# Mutating a minibinder against a Legionella GNAT family acetyltransferase

Target acetyltransferase: MDEISYHYEAVVKKAELDIVEKGHIAAEAENGIVCNYALFYIAARDKENHLVGLLTAYTAFAEIYVEDLWVHSNYRKHKIGSTLLETLENQFKGKGYNNINLVTSAFQAPEFYKKCGYEVEFVRENKHHPKLTKTFFIKYFEDDIQHQGIIPNKIAFDKKLS

Starting binder: MPRRRNAGRRALVLEIRDDGRRYAYLAYVEGGKPKSEYLGADVTDDMFSAALELLREILRNREFVDDPRAAARKLRELLASR

The two are predicted to dock like this:
């Protein structure tokens, strides 16, 4: 008979989350790995100090994940989004990171990321709700790691062989 | 999603104003309210990278995890020395 109980909890004590984090650190150290986690924002403001753009991201292992990229609707043709992404890229190039990656939904203008030089890793189609189809984007730091012309996920999206 | 460290949700903020000047803050939550500590102005890419590295070291040190103002003081000192 299983003596373990399972339930949903809205809040977990900080001390318990610390125990979980210590467990992860121990497992990472057994493999000679440091997670390298750090959460950060890049914020853009106008002359009246109003927030007009925000990039939210974190580092983890050899990667940088963009959690959110928001640009005020009145400023979308001012290249704030691409400037935020460029700022992120310049910040971390030459620092040993492999890539920047993110996921976006079809209703969130995924073509913007292609224009910023991000490659499609794969697409998770939602046939019942096409606007919720997710595209997973990646950009490698070419100056740190010389990627030859074949990237496995890039080839996976080429359907000409089927 | 890879697991995250949940050390009080401390985050560096790079704020770019309309004149192009760059400011850094340490963001955190205290008593359920968002708080921030000013770290410095005219923050270059190298200064922000150094601050991010120091924040990682601070977060590994449990003594500083519970004191965001001590963390901000160390970050502020780093930025002022560069």
């Amino acid at each position: 008979m299983d003596e373990i109980s399972y339930h949903y909890e809205a809040v977990v004590k900080k001390a318990e989350l610390d125990i979980v984090e210590k467990g992860h650190i121990a497992a990472e150290a057994e493999n000679g790995i440091v997670c390298n986690y750090a959460l950060f924002y890049i914020a853009a403001r106008d002359k009246e100090n109003h927030l007009v753009g925000l990039l939210t991201a974190y580092t983890a292992f050899a990667e940088i994940y963009v959690e959110d990229l928001w640009v005020h609707s009145n400023y979308r043709k001012h290249k704030i989004g691409s400037t935020l992404l460029e700022t992120l890229e310049n910040q971390f190039k030459g620092k040993g990171y492999n890539n920047i990656n993110l996921v976006t939904s079809a209703f969130q203008a995924p073509e913007f990321y292609k224009k910023c030089g991000y490659e499609v890793e794969f697409v998770r189609e939602n046939k019942h709700h096409p606007k919720l189809t997710k595209t997973f984007f990646i950009k490698y730091f070419e100056d740190d790691i010389q990627h030859q012309g074949i990237i496995p996920n890039k080839i996976a999206f080429d359907k000409k062989l089927s | 999603m890879p697991r995250r460290r949940n050390a009080g949700r401390r985050a560096l903020v790079l704020e770019i104003r309309d004149d192009g000047r760059r400011y850094a803050y340490l963001a955190y939550v205290e008593g359920g309210k968002p708080k921030s500590e000013y770290l410095g102005a005219d923050v270059t890419d190298d200064m922000f990278s150094a601050a991010l590295e120091l924040l990682r070291e601070i977060l590994r040190n449990r003594e500083f995890v519970d004191d965001p103002r001590a963390a901000a003081r160390k970050l502020r000192e780093l930025l002022a020395s560069r």

All structures and binding outcomes here were predicted from modeled interfaces, not measured.

## Methionine in place of Ser49

The variant with methionine in place of the binder's Ser49 was predicted to bind more tightly than the starting design. In the first helix, serine had hydrogen-bonded to target Gln91. Methionine instead lay against target Phe92 and Lys95, whose ring and hydrocarbon stem probably suited a longer, nonpolar neighbor. This variant became the parent.

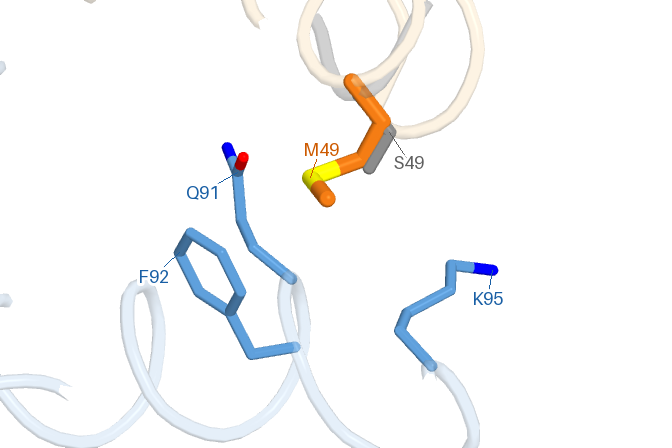
Methionine (orange) in place of Ser49 (gray), with target Gln91, Phe92 and Lys95 (blue). Each close-up shows one of several predicted models, with close polar atoms joined by dashes; the text follows the consensus of the predictions, so the two can differ.

## Tyrosine in place of Arg5

Tyrosine in place of Arg5 seemed to leave predicted affinity far lower. This binder loop position traded contact with target Tyr37 for target Cys35, perhaps because a rigid ring could not follow arginine's flexible path. Arg5 stayed.

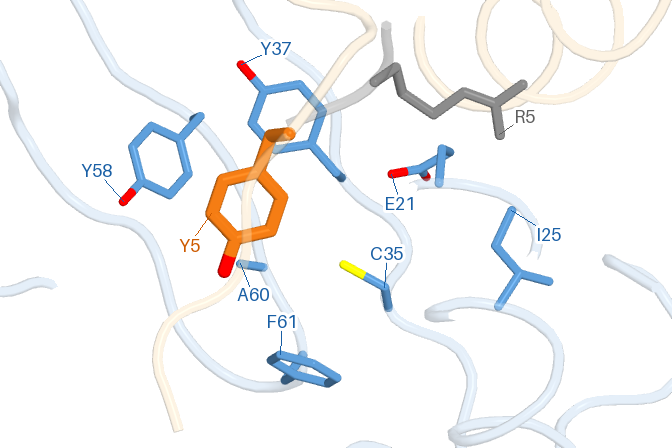
Tyrosine in place of Arg5, near target Glu21, Cys35 and Tyr37.

## Glutamine in place of Arg56

Modeled binding with glutamine in place of Arg56 improved greatly. Glutamine preserved this helix position's hydrogen bonds to target Thr59, Tyr97 and the Asn36 backbone, while binder Leu55 and Leu59 gained contact with target Ala38 and Tyr37, respectively. A shorter, neutral side chain may have satisfied the same partners while letting the helix settle closer. The mutation was carried forward.

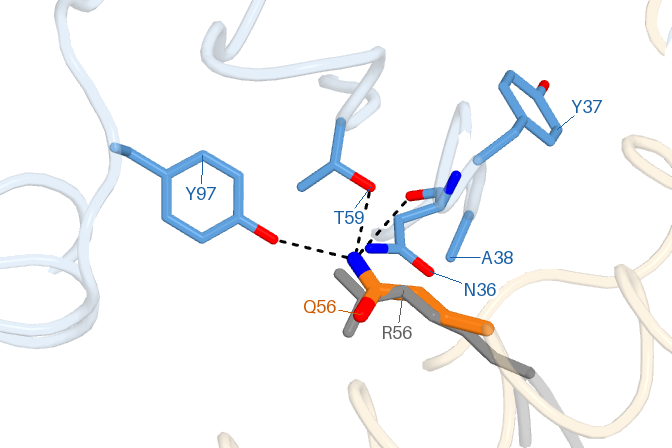
Glutamine in place of Arg56, with target Asn36, Thr59 and Tyr97.

## Alanine in place of Asp18

The variant with alanine in place of the binder's Asp18 was expected to bind about as well as the parent. Either loop residue made a backbone hydrogen bond with target Arg45 and touched target Asp46 and Lys47, suggesting that the carboxylate added little. The parent was retained.

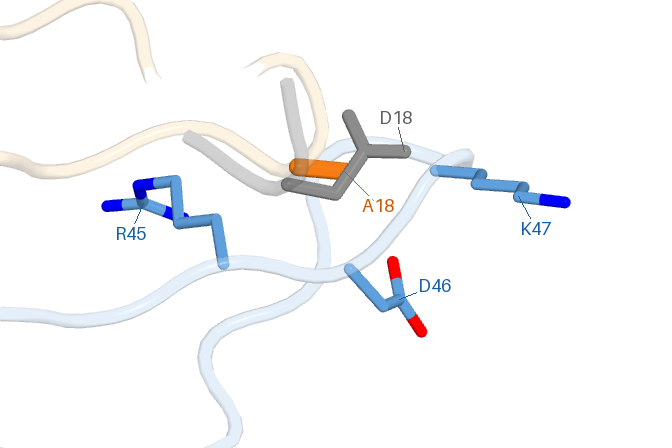
Alanine in place of binder Asp18, with target Arg45, Asp46 and Lys47.

## Tryptophan in place of Leu12

Tryptophan in place of Leu12 appeared to reduce computed affinity sharply. Leucine, in the binder's first strand, had paired through its backbone with target Leu39 and Tyr41. The variant could not be placed reliably, so crowding of that pairing by the bulky ring remained a conjecture. Leu12 stayed.

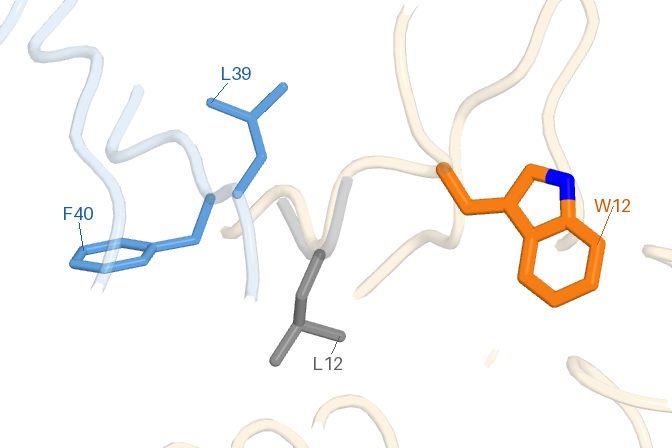
Tryptophan in place of Leu12, overlaid on the parent's pose beside target Leu39 and Phe40.

## Mutations at Leu14, Arg17, Phe48 and Met49

Predicted binding worsened with methionine in place of Leu14, tyrosine in place of Arg17, isoleucine in place of Phe48 and tryptophan in place of Met49. On the binder's strand, Met14 and Tyr17 preserved their positions' hydrogen bonds. On its helix, Ile48 lost the aromatic contact with target Phe40, and Trp49 exchanged target Gln91 for Tyr97. Binder Asp46 also lost its salt bridge to target Lys95. Disturbed helix packing was a plausible cause, although no mutation was isolated. None was kept.

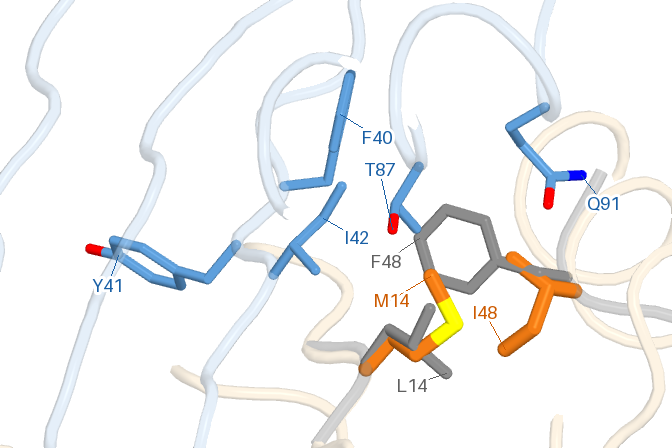
Methionine in place of Leu14 and isoleucine in place of Phe48, with target Phe40, Ile42 and Gln91.

## Methionine in place of Arg82

The variant with methionine in place of Arg82 was predicted to roughly match the parent's binding. Neither side chain made lasting contact with the target from the binder's C-terminus, and Arg82 remained.

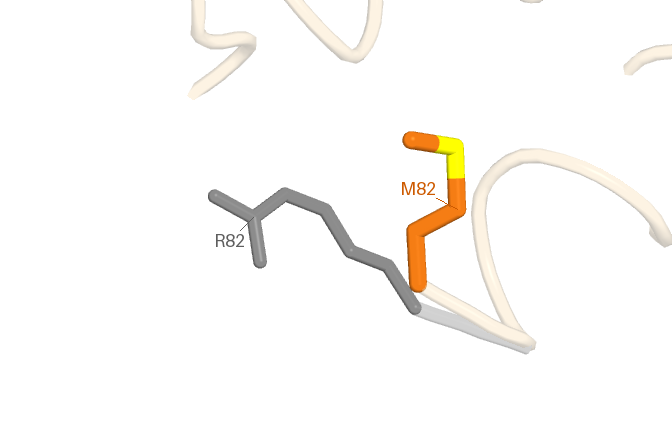
Methionine in place of Arg82, with no target residue close enough to draw.

## Proline in place of Arg62

Proline in place of Arg62 seemed to leave modeled affinity about where it was. The binder loop gave up a salt bridge to target Asp18 and contacts with target Glu21 and Lys22. These were perhaps dispensable, or offset by new contacts from binder Arg4 and Arg5. The parent was unchanged.

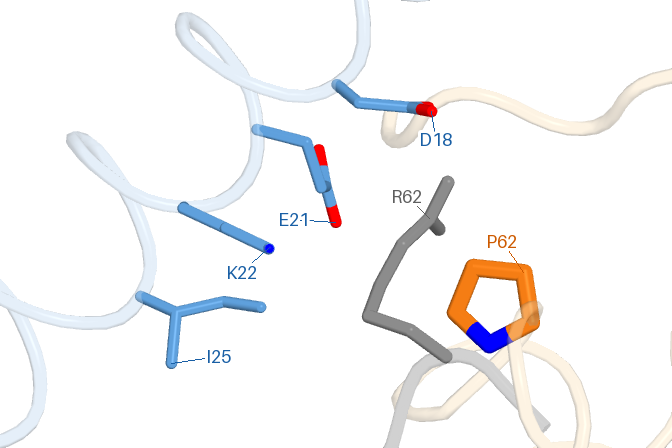
Proline in place of Arg62, with target Asp18, Glu21 and Lys22.

## Mutations at Arg3, Asn6, Leu12 and Arg17

With proline in place of Arg3, tryptophan in place of both Asn6 and Leu12, and tyrosine in place of Arg17, computed binding worsened greatly. In the parent's loop, Arg3 had formed salt bridges with target Glu21 and Glu28, which proline cannot do, and Asn6 had touched target Leu17. No trustworthy arrangement emerged, but the earlier result for Trp12 alone suggested it could account for the loss. The set was dropped.

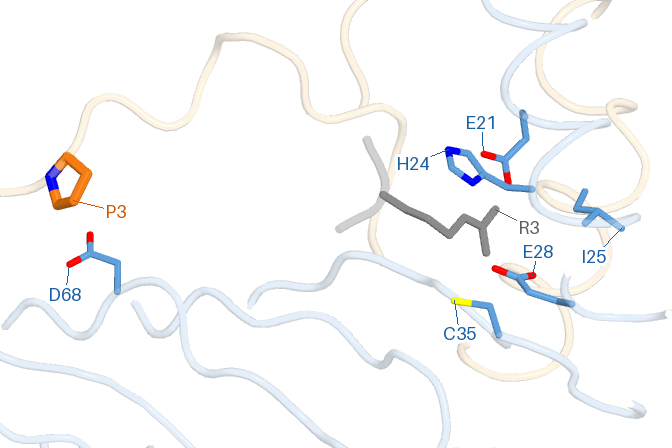
Proline in place of Arg3, overlaid on the parent's pose near target Glu21, His24 and Glu28.

## Mutations at Arg3, Asp45, Asp46 and Leu52

The variant with valine in place of Arg3, leucine in place of Asp45, glutamine in place of Asp46 and tyrosine in place of Leu52 was expected to bind far less tightly than the parent. Its position on the target was uncertain. The charges behind the salt bridges of binder Arg3 and Asp46 were gone, and tyrosine may have overfilled leucine's nonpolar site among target Ala38, Phe40 and Phe92. These effects could not be separated, and the variant was discarded.

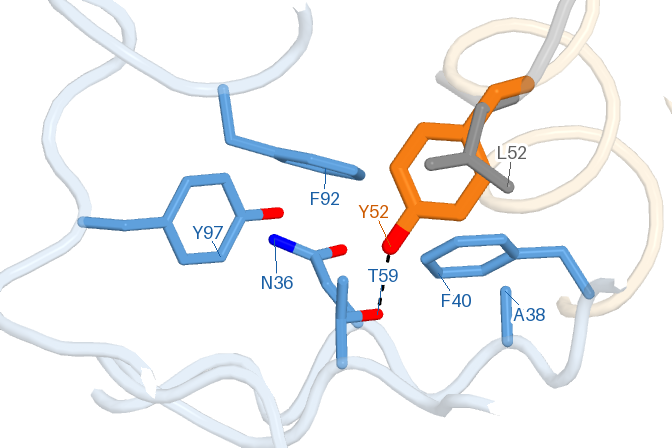
Tyrosine in place of Leu52, with target Ala38, Phe40 and Phe92.

## Mutations at Pro2, Asp18, Leu26 and Glu57

Histidine in place of Pro2, alanine in place of Asp18, phenylalanine in place of Leu26 and arginine in place of Glu57 together appeared to raise predicted affinity. In the binder's opening loop, His2 gained contact with target Phe61, and Arg4 with target Tyr37. Binder Ala18, neutral when tried alone, kept aspartate's contacts, while Phe26 in the second strand and Arg57 in the helix had no persistent target partner. No single mutation could be credited, and all four entered the parent.

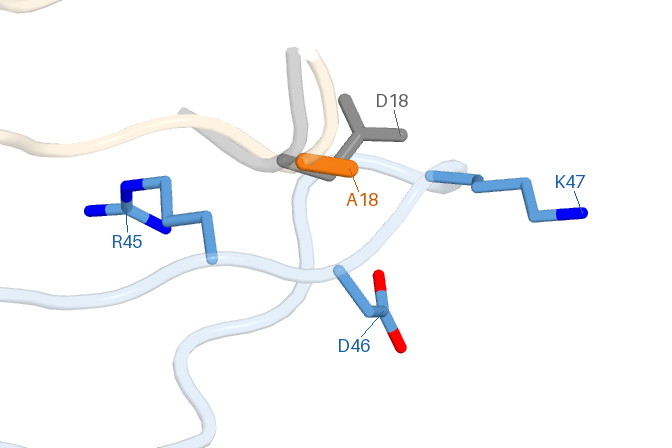
Alanine in place of binder Asp18, beside target Arg45, Asp46 and Lys47.

## Serine in place of His2

Modeled binding with serine in place of His2 held. The smaller side chain only grazed target His24, Glu28 and Phe61, suggesting that histidine's packing against Phe61 was not essential to the preceding gain. His2 stayed.

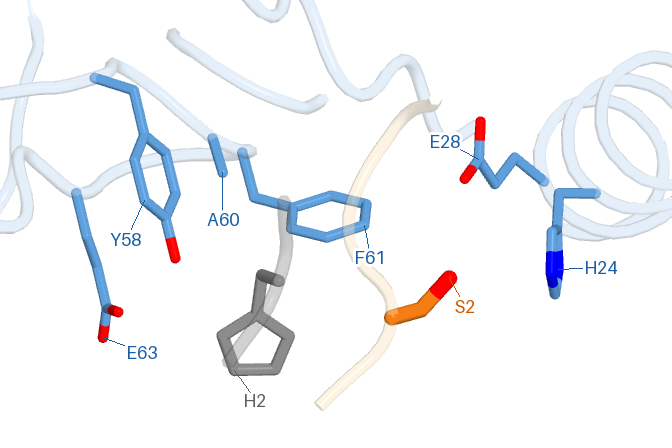
Serine in place of His2, with target His24, Glu28 and Phe61.

## Mutations at Met1, His2, Arg60 and Asp66

The variant with arginine in place of both Met1 and His2, glutamate in place of Arg60 and glycine in place of Asp66 was predicted to bind about as well as the parent. Binder Arg2 and Arg3 gained salt bridges to target Glu21 and Glu67, respectively. On the helix, Glu60 lost arginine's hydrogen bond to target Asn36 and sat near the like-charged target Glu28. Gains and losses may have canceled, and the parent was retained.

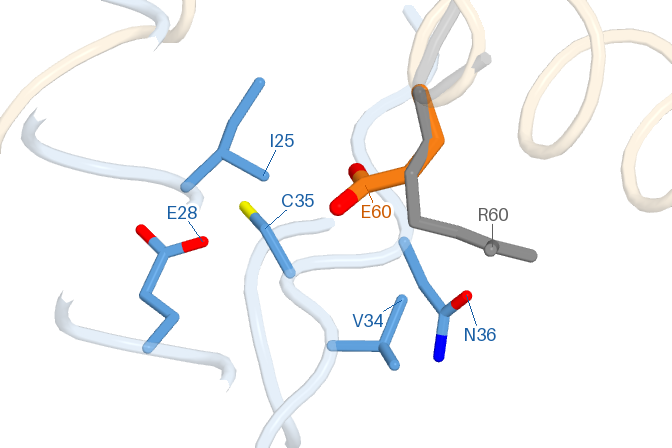
Glutamate in place of Arg60, with target Glu28, Val34 and Asn36.

## Mutations at Glu15, Arg22, Leu55 and Arg60

Tryptophan in place of Glu15, with lysine in place of each of Arg22, Leu55 and Arg60, seemed to leave computed affinity far lower. No dependable complex was obtained. Possible causes included removing the salt bridge from binder Glu15 to target Arg45 and putting a charge where Leu55 had rested against target Ala38. None of these mutations was kept.

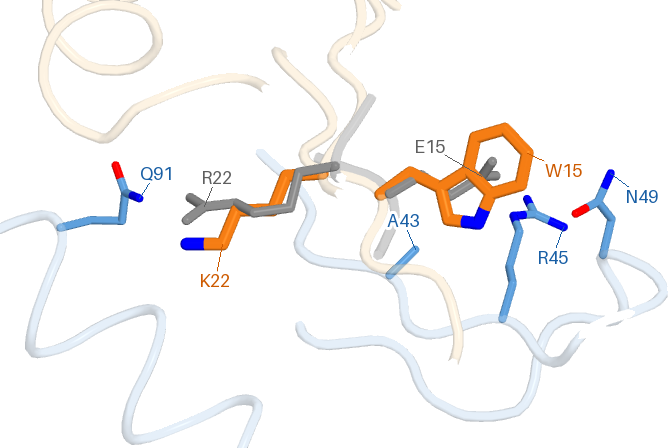
Tryptophan in place of Glu15 and lysine in place of Arg22, with target Arg45, Asn49 and Gln91.

## Histidine in place of Leu14

Predicted binding with histidine in place of Leu14 worsened. This strand position kept its backbone pairing with target Tyr41 and Ala43 and even added a hydrogen bond to target Gln91, so its contacts did not explain the decline. Partly burying a polar ring may have cost more than that bond repaid. Leu14 stayed.

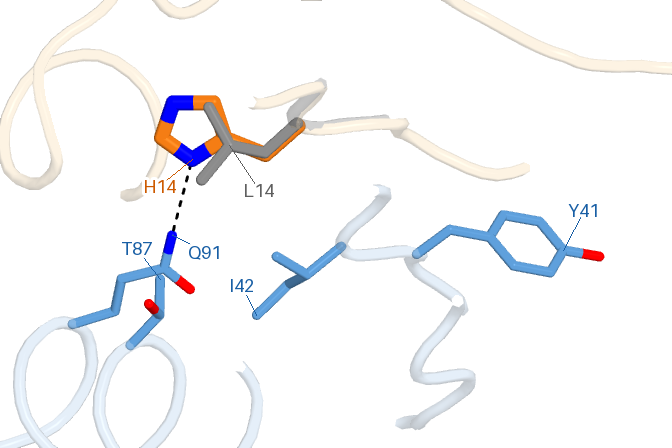
Histidine in place of Leu14, with target Tyr41, Ile42 and Gln91.

## Valine in place of Leu12

The variant with valine in place of Leu12 was expected to bind about as tightly as the parent. Backbone pairing with target Leu39 and Tyr41 survived. Valine is compact and suits strands, which may explain why it was tolerated where tryptophan was not. The parent was kept.

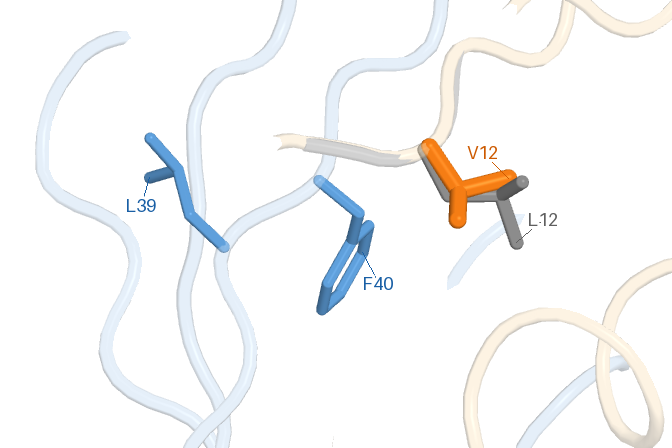
Valine in place of Leu12, with target Leu39 and Phe40.

## The final design and the target's preferences

The best design carried His2, Ala18, Phe26, Met49, Gln56 and Arg57, and was predicted to bind far more tightly than the start, through a confidently modeled interface.

Final binder: MHRRRNAGRRALVLEIRADGRRYAYFAYVEGGKPKSEYLGADVTDDMFMAALELLQRILRNREFVDDPRAAARKLRELLASR

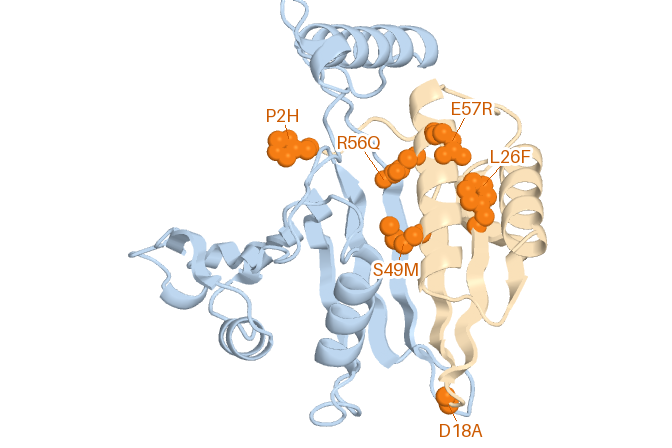
The final complex, with the target pale blue, the binder pale orange and side chains differing from the start as orange spheres.

The predictions favored a binder whose residues 12 to 18 paired through the backbone with target Leu39 to Arg45. Leucine or valine suited position 12, leucine suited 14, and Glu15 complemented target Arg45. On the binder's helix, the clearest preferences were methionine at 49, against target Phe92 and Lys95, and neutral, hydrogen-bonding glutamine at 56. Binder Phe48, Leu52 and Leu55 covered the nonpolar patch around target Ala38 and Phe40, though these were varied only in combinations.

Binder positions 2, 18, 62 and 82 tolerated the changes tried. The predictions argued against tyrosine at 5, tryptophan at 12 and histidine at 14 and, more tentatively, against reshaping or charging the helix's nonpolar face or removing the salt bridges of binder Glu15 and Asp46.